# Reading a nanobody interface with a bacterial DUF3892 protein

The starting design is a 126-residue nanobody that sits across the N-terminal segment, a strand and a helix of its target, a bacterial DUF3892 domain-containing protein.

Target sequence: MYLERERIVKVRRDNHGRIVEFMTDKGSVYDVEMAKEAITNDLITNAELYKGKDGLMHIKSLNDNTIYSSFDEMEEF

Starting nanobody: EVQLVESGGGLVQAGDSLRLSCTASGRTSRRDTVAWFRQAPGKEREFVSVIPMFFKKGDYADSVRGRFSISADSAKNTVYLQMNSLKPEDTAVYYCAVTPKFARKLSGDEDDYDHWGQGTQVTVSS

Every structure and binding effect described here is computed, not measured. Numbering runs sequentially along each chain, without an antibody scheme. Target residues are labelled as such, and all others belong to the nanobody.

In CDR1, Arg30 and Arg31 form salt bridges with target Asp31 and Glu37, respectively. CDR2 rests Phe54 and Phe55 against target Tyr30. In CDR3, Phe102 lies on the helix, while Arg104 and Leu106 pair their backbones with the target's N-terminal segment. Framework Phe47 meets target Met1. Each mutant is compared with the parent, the best design so far.

## R30S+A103P

How would R30S+A103P change the interaction with the target?

Result: It is predicted to weaken it, so the parent stays. Arg30 pairs with target Asp31 and leans on target Met34, which a short, neutral serine is unlikely to match. Ala103 in CDR3 only grazes the target, but proline could strain its loop. The mutant cannot be placed reliably, and either mutation may be responsible.

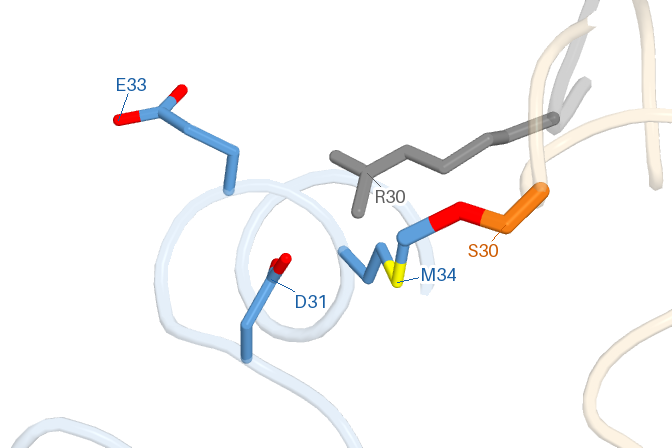
R30S is shown near target Asp31, Glu33 and Met34, with the old side chain gray, the new one orange and target residues blue. In every panel, a dashed line is a polar contact in that particular model; only those that persist from model to model count as bonds in the text.

## F54Y+F55H

Does the F54Y+F55H mutant bind less or more avidly than the parent?

Result: More avidly, by prediction, and it becomes the parent. His55 keeps contact with target Leu3 and Leu43, leaves target Glu6, and trades packing against target Tyr30 for a hydrogen bond. Tyr54 keeps target Met34 but loses target Tyr30. Nearby, Lys56 gains contact with target Lys26 and a backbone hydrogen bond to target Ser28. More polar rings may suit this mixed surface, though neither mutation can be credited alone.

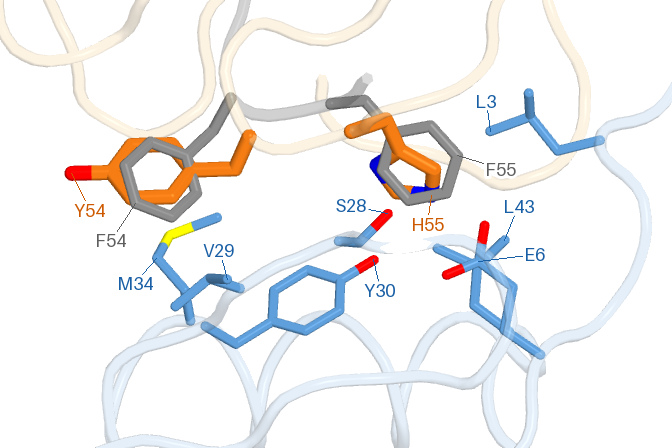
F54Y+F55H is shown with target Leu3, Glu6, Tyr30, Met34 and Leu43.

## R104G+L106A

Is R104G+L106A good or bad news for binding?

Result: The prediction is very bad news, and the parent stays. Arg104 forms a salt bridge with target Asp42 and hydrogen-bonds to the backbone of target Leu3, while Leu106 covers target Met1 and Leu3. No dependable bound structure emerges. Trimming both side chains probably removes much of this grip, and glycine may also loosen the backbone pairing.

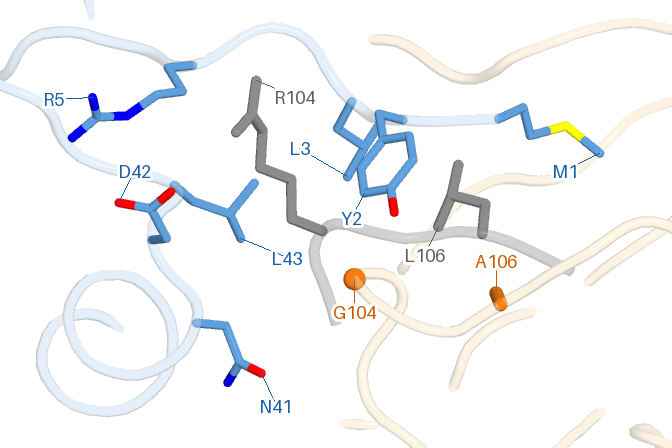
R104G+L106A is laid onto the parent's pose beside target Met1, Leu3, Arg5 and Asp42.

## Y54V+F102L

Tighter or looser binding after Y54V+F102L?

Result: Far looser, as computed, so neither mutation is kept. Both original rings touch target Met34, and Phe102 also spans target Glu37, Ala38 and Leu43. Valine and leucine are hydrophobic but may be too small to cover this patch. The mutant's own contacts are uncertain.

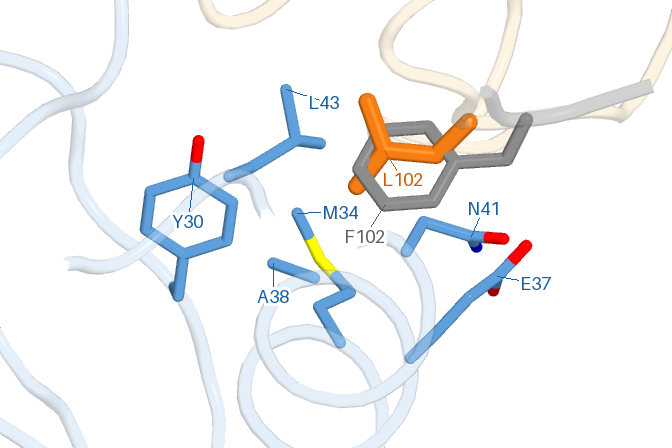
F102L is shown with target Met34, Glu37, Ala38, Asn41 and Leu43.

## R30Y+Y54M

What would R30Y+Y54M do to the interaction?

Result: It is expected to weaken it greatly, and the parent stands. Tyrosine lacks the charge that Arg30 offers target Asp31, while a flexible methionine replaces the ring resting on target Met34. Either loss could matter, but there is no trustworthy pose to tell them apart.

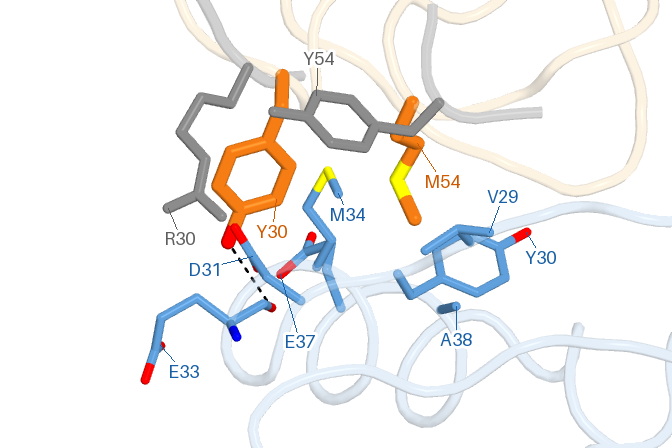
R30Y+Y54M is shown near target Tyr30, Asp31, Glu33 and Met34.

## K57F+K105L

Would the K57F+K105L mutant hold the target less or more avidly than the parent?

Result: Much less avidly, in the prediction, so it is dropped. Lys57 in CDR2 only brushes target Leu3 and Lys26, and Lys105 in CDR3 lies against target Tyr2. These modest contacts do not explain so large a loss, and the mutant's placement is unresolved. Removing positive charges near an acidic target may contribute.

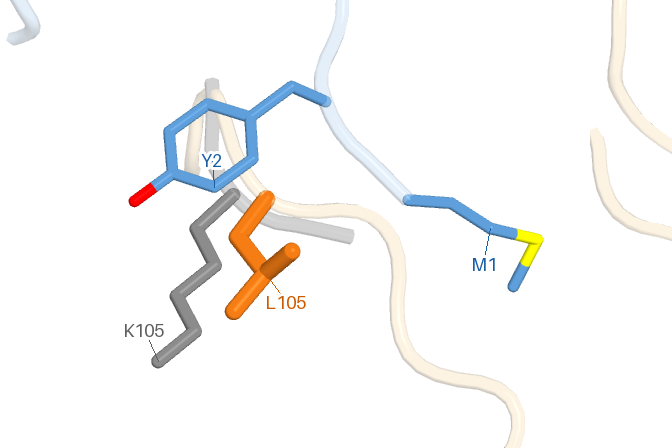
K105L is shown beside target Met1 and Tyr2.

## R104K+L106S

Does R104K+L106S bring good or bad news for binding?

Result: Very bad news, as modelled, and the parent remains. Lysine keeps the charge of Arg104 but lacks its broad guanidinium group, which may matter between target Leu3 and Asp42. Serine gives up the hydrophobic surface that Leu106 presents to target Met1 and Leu3. With both changed and no reliable pose, the causes cannot be separated.

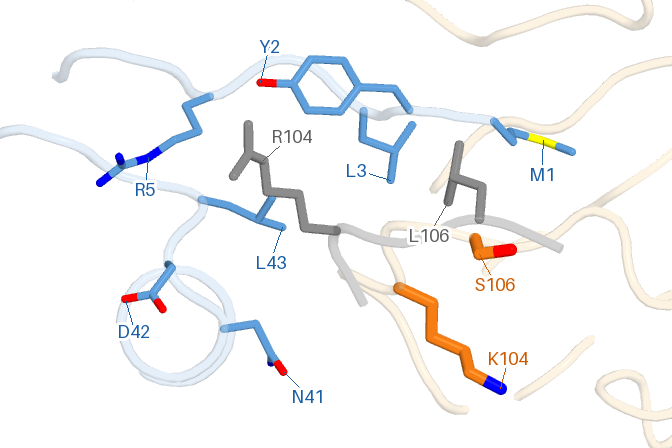
R104K+L106S is shown with target Met1, Leu3, Arg5 and Asp42.

## K57I+D59W

Is binding tighter or looser after K57I+D59W?

Result: Predicted binding is far looser, so the pair is discarded. Asp59 in CDR2 sits against target Met1, where tryptophan might crowd the N-terminus. Isoleucine removes the charge of the lightly engaged Lys57. Both explanations are tentative, since the mutant finds no convincing position on the target.

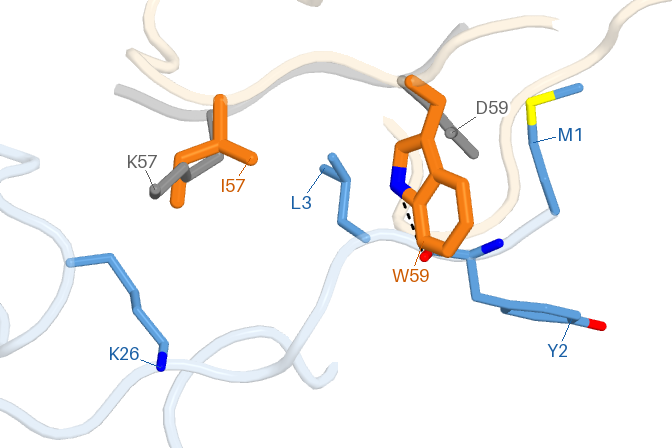
K57I+D59W is shown near target Met1, Tyr2, Leu3 and Lys26.

## P52V+K57R

How would P52V+K57R alter the interaction?

Result: It is predicted to strengthen it greatly, and this mutant becomes the parent. Where lysine hardly made contact, Arg57 lies against target Leu3, Glu6 and Lys26. It also forms a salt bridge with target Glu6 and hydrogen-bonds to the backbone of target Glu4, a combination well suited to a guanidinium group.

Val52 touches target Leu3 less than proline did, but may let CDR2 settle differently. Tyr54 now hydrogen-bonds to the backbones of target Val29 and Asp31, and Arg31 reaches target Met34. In exchange, His55 loses its contact with target Leu3 and its hydrogen bond to target Tyr30, and Lys56 leaves target Lys26.

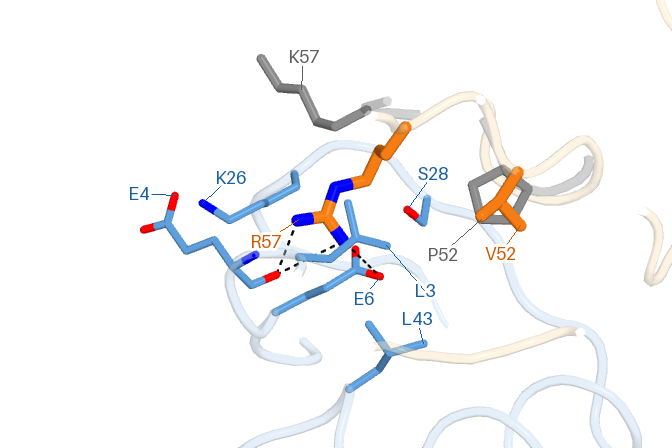
P52V+K57R is shown with target Leu3, Glu4, Glu6 and Lys26.

## R57F+R104Y

Does the R57F+R104Y mutant bind less or more avidly than its parent?

Result: Far less avidly, as computed, so both arginines stay. Aromatic rings cannot replace the salt bridges from Arg57 to target Glu6 and from Arg104 to target Asp42. Losing them together plausibly explains why no well-defined complex appears.

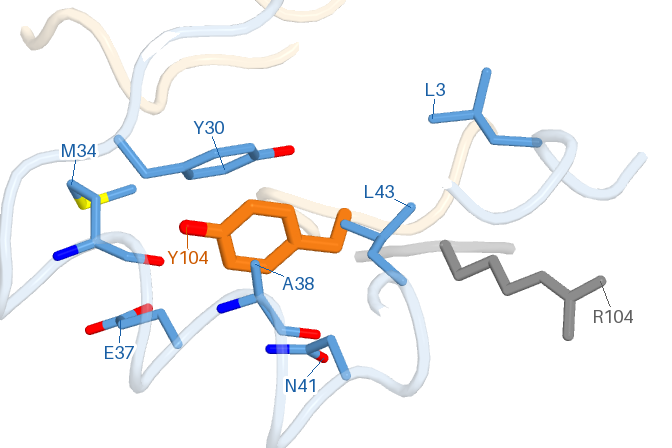
R104Y is laid onto the parent's pose near target Leu3, Tyr30, Asn41 and Leu43.

## R30M+V50W

For binding, is R30M+V50W good news or bad?

Result: Very bad, by prediction, and the parent is retained. Met30 makes no lasting contact where Arg30 held target Asp31 and Met34. In CDR2, Val50 only skimmed target Met1, whereas Trp50 presses on target Leu3, which Leu106 no longer covers. The lost salt bridge, displacement by the bulky ring, or both could be responsible.

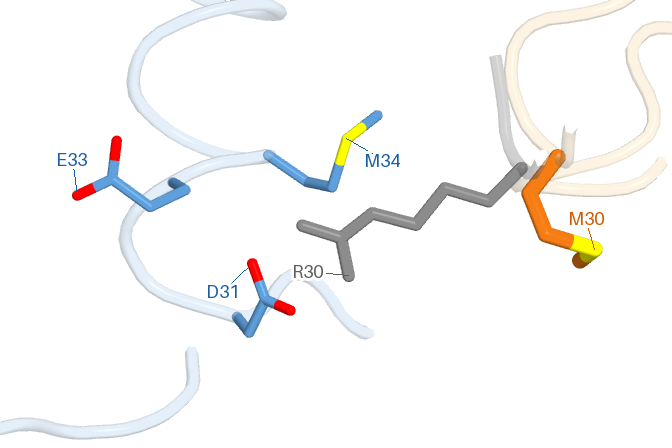
R30M is shown near target Asp31, Glu33 and Met34.

## R57K+K105Y

Tighter or looser binding with R57K+K105Y?

Result: Modelled binding is much looser, so the parent stays. Lys57 hydrogen-bonds to the backbone of target Lys26 but loses arginine's links to target Leu3, Glu4 and Glu6. Tyr105 keeps target Tyr2 and adds target Met1. Elsewhere, packing is lost between Arg31 and target Glu37, and between Arg104 and target Asp42. The contacts point toward position 57, although this pair alone cannot establish that.

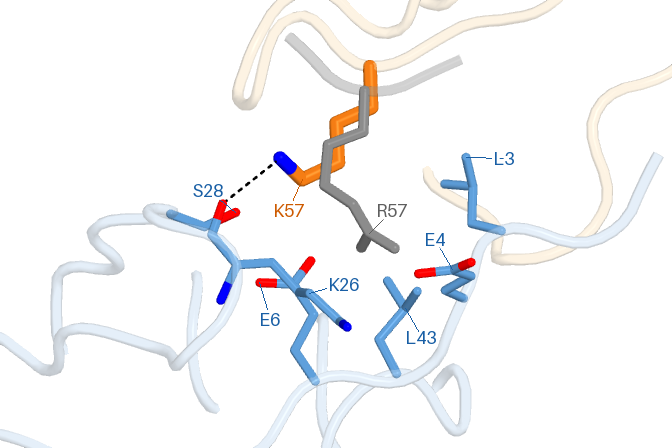
R57K is shown with target Leu3, Glu4, Glu6 and Lys26.

## R57I+S107I

How would the interaction respond to R57I+S107I?

Result: It is expected to weaken sharply, and neither mutation carries forward. Isoleucine's side chain cannot make the polar links of Arg57 to target Glu4 and Glu6. Ser107 in CDR3 scarcely meets target Met1, and without a credible pose the effect of added bulk there is unknown.

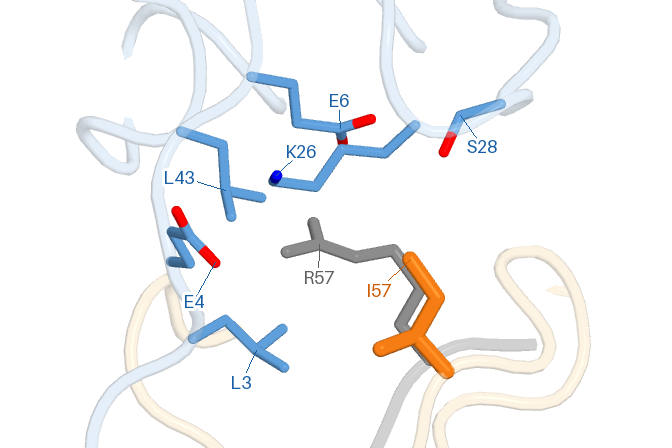
R57I is laid onto the parent's pose beside target Leu3, Glu4, Glu6 and Lys26.

## Y54F+A103H

Would the Y54F+A103H mutant bind less or more avidly than the parent?

Result: Less avidly, according to the prediction, so the parent stands. Phe54 lies against target Val29, Tyr30 and Met34 but lacks tyrosine's hydrogen bonds to the target backbone. His103 gains a hydrogen bond to target Asn41, and Arg30 and Arg31 gain salt bridges with target Glu33. Meanwhile, His55 loses its packing with target Tyr30, as does Arg104 with target Asp42. The missing hydroxyl may outweigh the gains, or histidine may disturb CDR3.

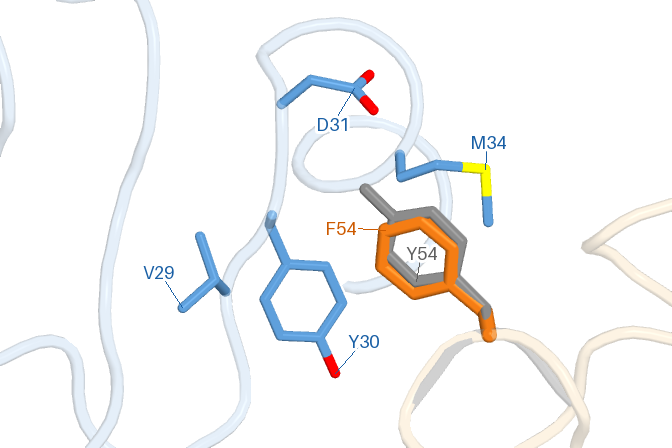
Y54F is shown with target Val29, Tyr30, Asp31 and Met34.

## R57K+F102L

Is R57K+F102L welcome or unwelcome news for binding?

Result: Very unwelcome, as computed, and the parent remains. Both mutations look conservative, yet lysine may miss arginine's links to target Glu4 and Glu6, and leucine offers the target helix less surface than Phe102. The mutant's binding position is too uncertain to confirm either idea.

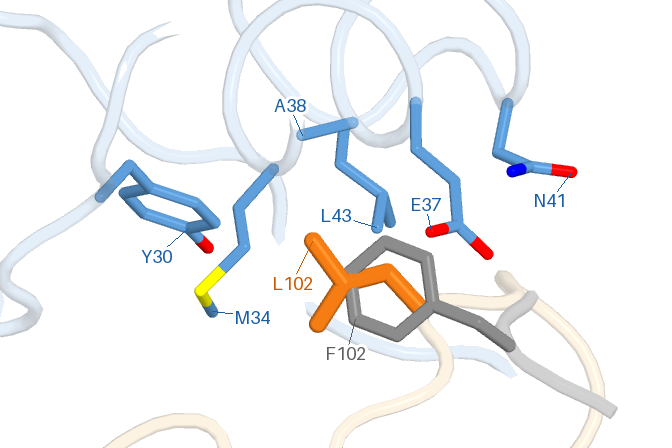
F102L is shown near target Met34, Glu37, Ala38 and Leu43.

## A103S+K105Y

Does binding become tighter or looser after A103S+K105Y?

Result: Neither, really: predicted binding is about the same, and the parent is kept. Ser103, like alanine, only grazes target Leu3 and Asn41. Tyr105 retains target Tyr2 and adds target Met1 without evident benefit. This tolerance suggests that R57K drove the loss in R57K+K105Y.

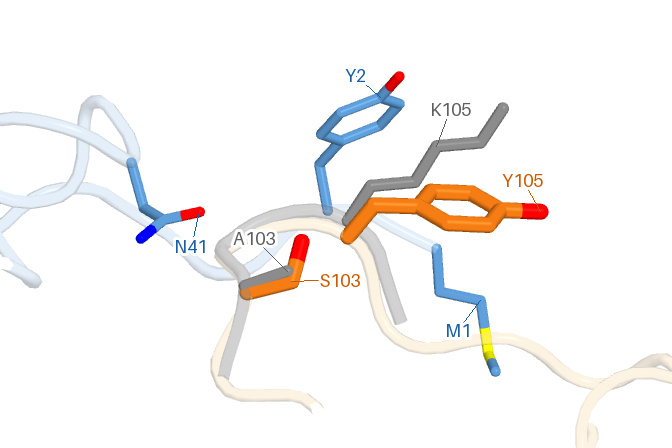
A103S+K105Y is shown with target Met1, Tyr2 and Asn41.

## R57K+A103S

How would R57K+A103S affect the interaction?

Result: It is predicted to weaken it greatly, so the parent stays. The mutant's contacts cannot be assigned with confidence. Since A103S is tolerated alongside K105Y, R57K is again the likely cause. Positive charge alone apparently cannot reproduce arginine's fit against target Glu4 and Glu6.

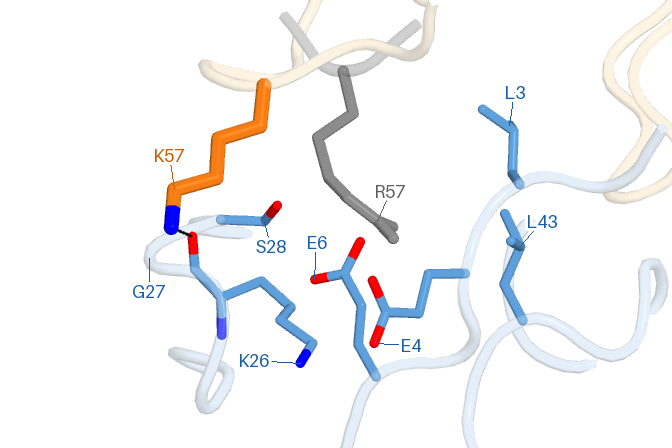
R57K is shown beside target Leu3, Glu4, Glu6 and Lys26.

## The final design: P52V+F54Y+F55H+K57R

The best design carries P52V+F54Y+F55H+K57R. It is predicted to bind far better than the starting nanobody, and its interface is modelled with confidence.

Final nanobody: EVQLVESGGGLVQAGDSLRLSCTASGRTSRRDTVAWFRQAPGKEREFVSVIVMYHKRGDYADSVRGRFSISADSAKNTVYLQMNSLKPEDTAVYYCAVTPKFARKLSGDEDDYDHWGQGTQVTVSS

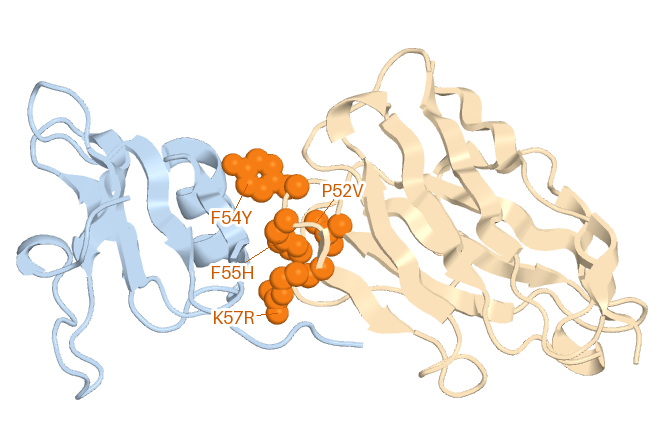
The whole final complex is shown with the target pale blue, the nanobody pale orange and the side chains that differ from the start as orange spheres.

## What this target wants from a binder

The predictions most clearly favor arginine at nanobody position 57, where it engages both target Glu6 and the backbone of target Glu4. They also favor Tyr54, which combines a ring against target Tyr30 and Met34 with hydrogen bonds to the target strand. Val52 and His55 accompany the gains, but their separate contributions are unknown.

Around this core, the favored design keeps Arg30 opposite target Asp31, Arg104 opposite target Asp42, a broad aromatic Phe102 on the helix, and a hydrophobic Leu106 beside target Leu3. The evidence for each comes from paired mutations, so their individual importance is inferred. Positions 103 and 105 appear more forgiving, at least of serine and tyrosine, respectively.

The predictions argue against removing the salt-bridging arginines, shrinking the side chains at positions 54, 102 and 106, and possibly placing tryptophan at 50 or 59 near the target's N-terminus. They also caution against treating lysine as a substitute for arginine, because hydrogen-bond geometry appears to matter here along with charge.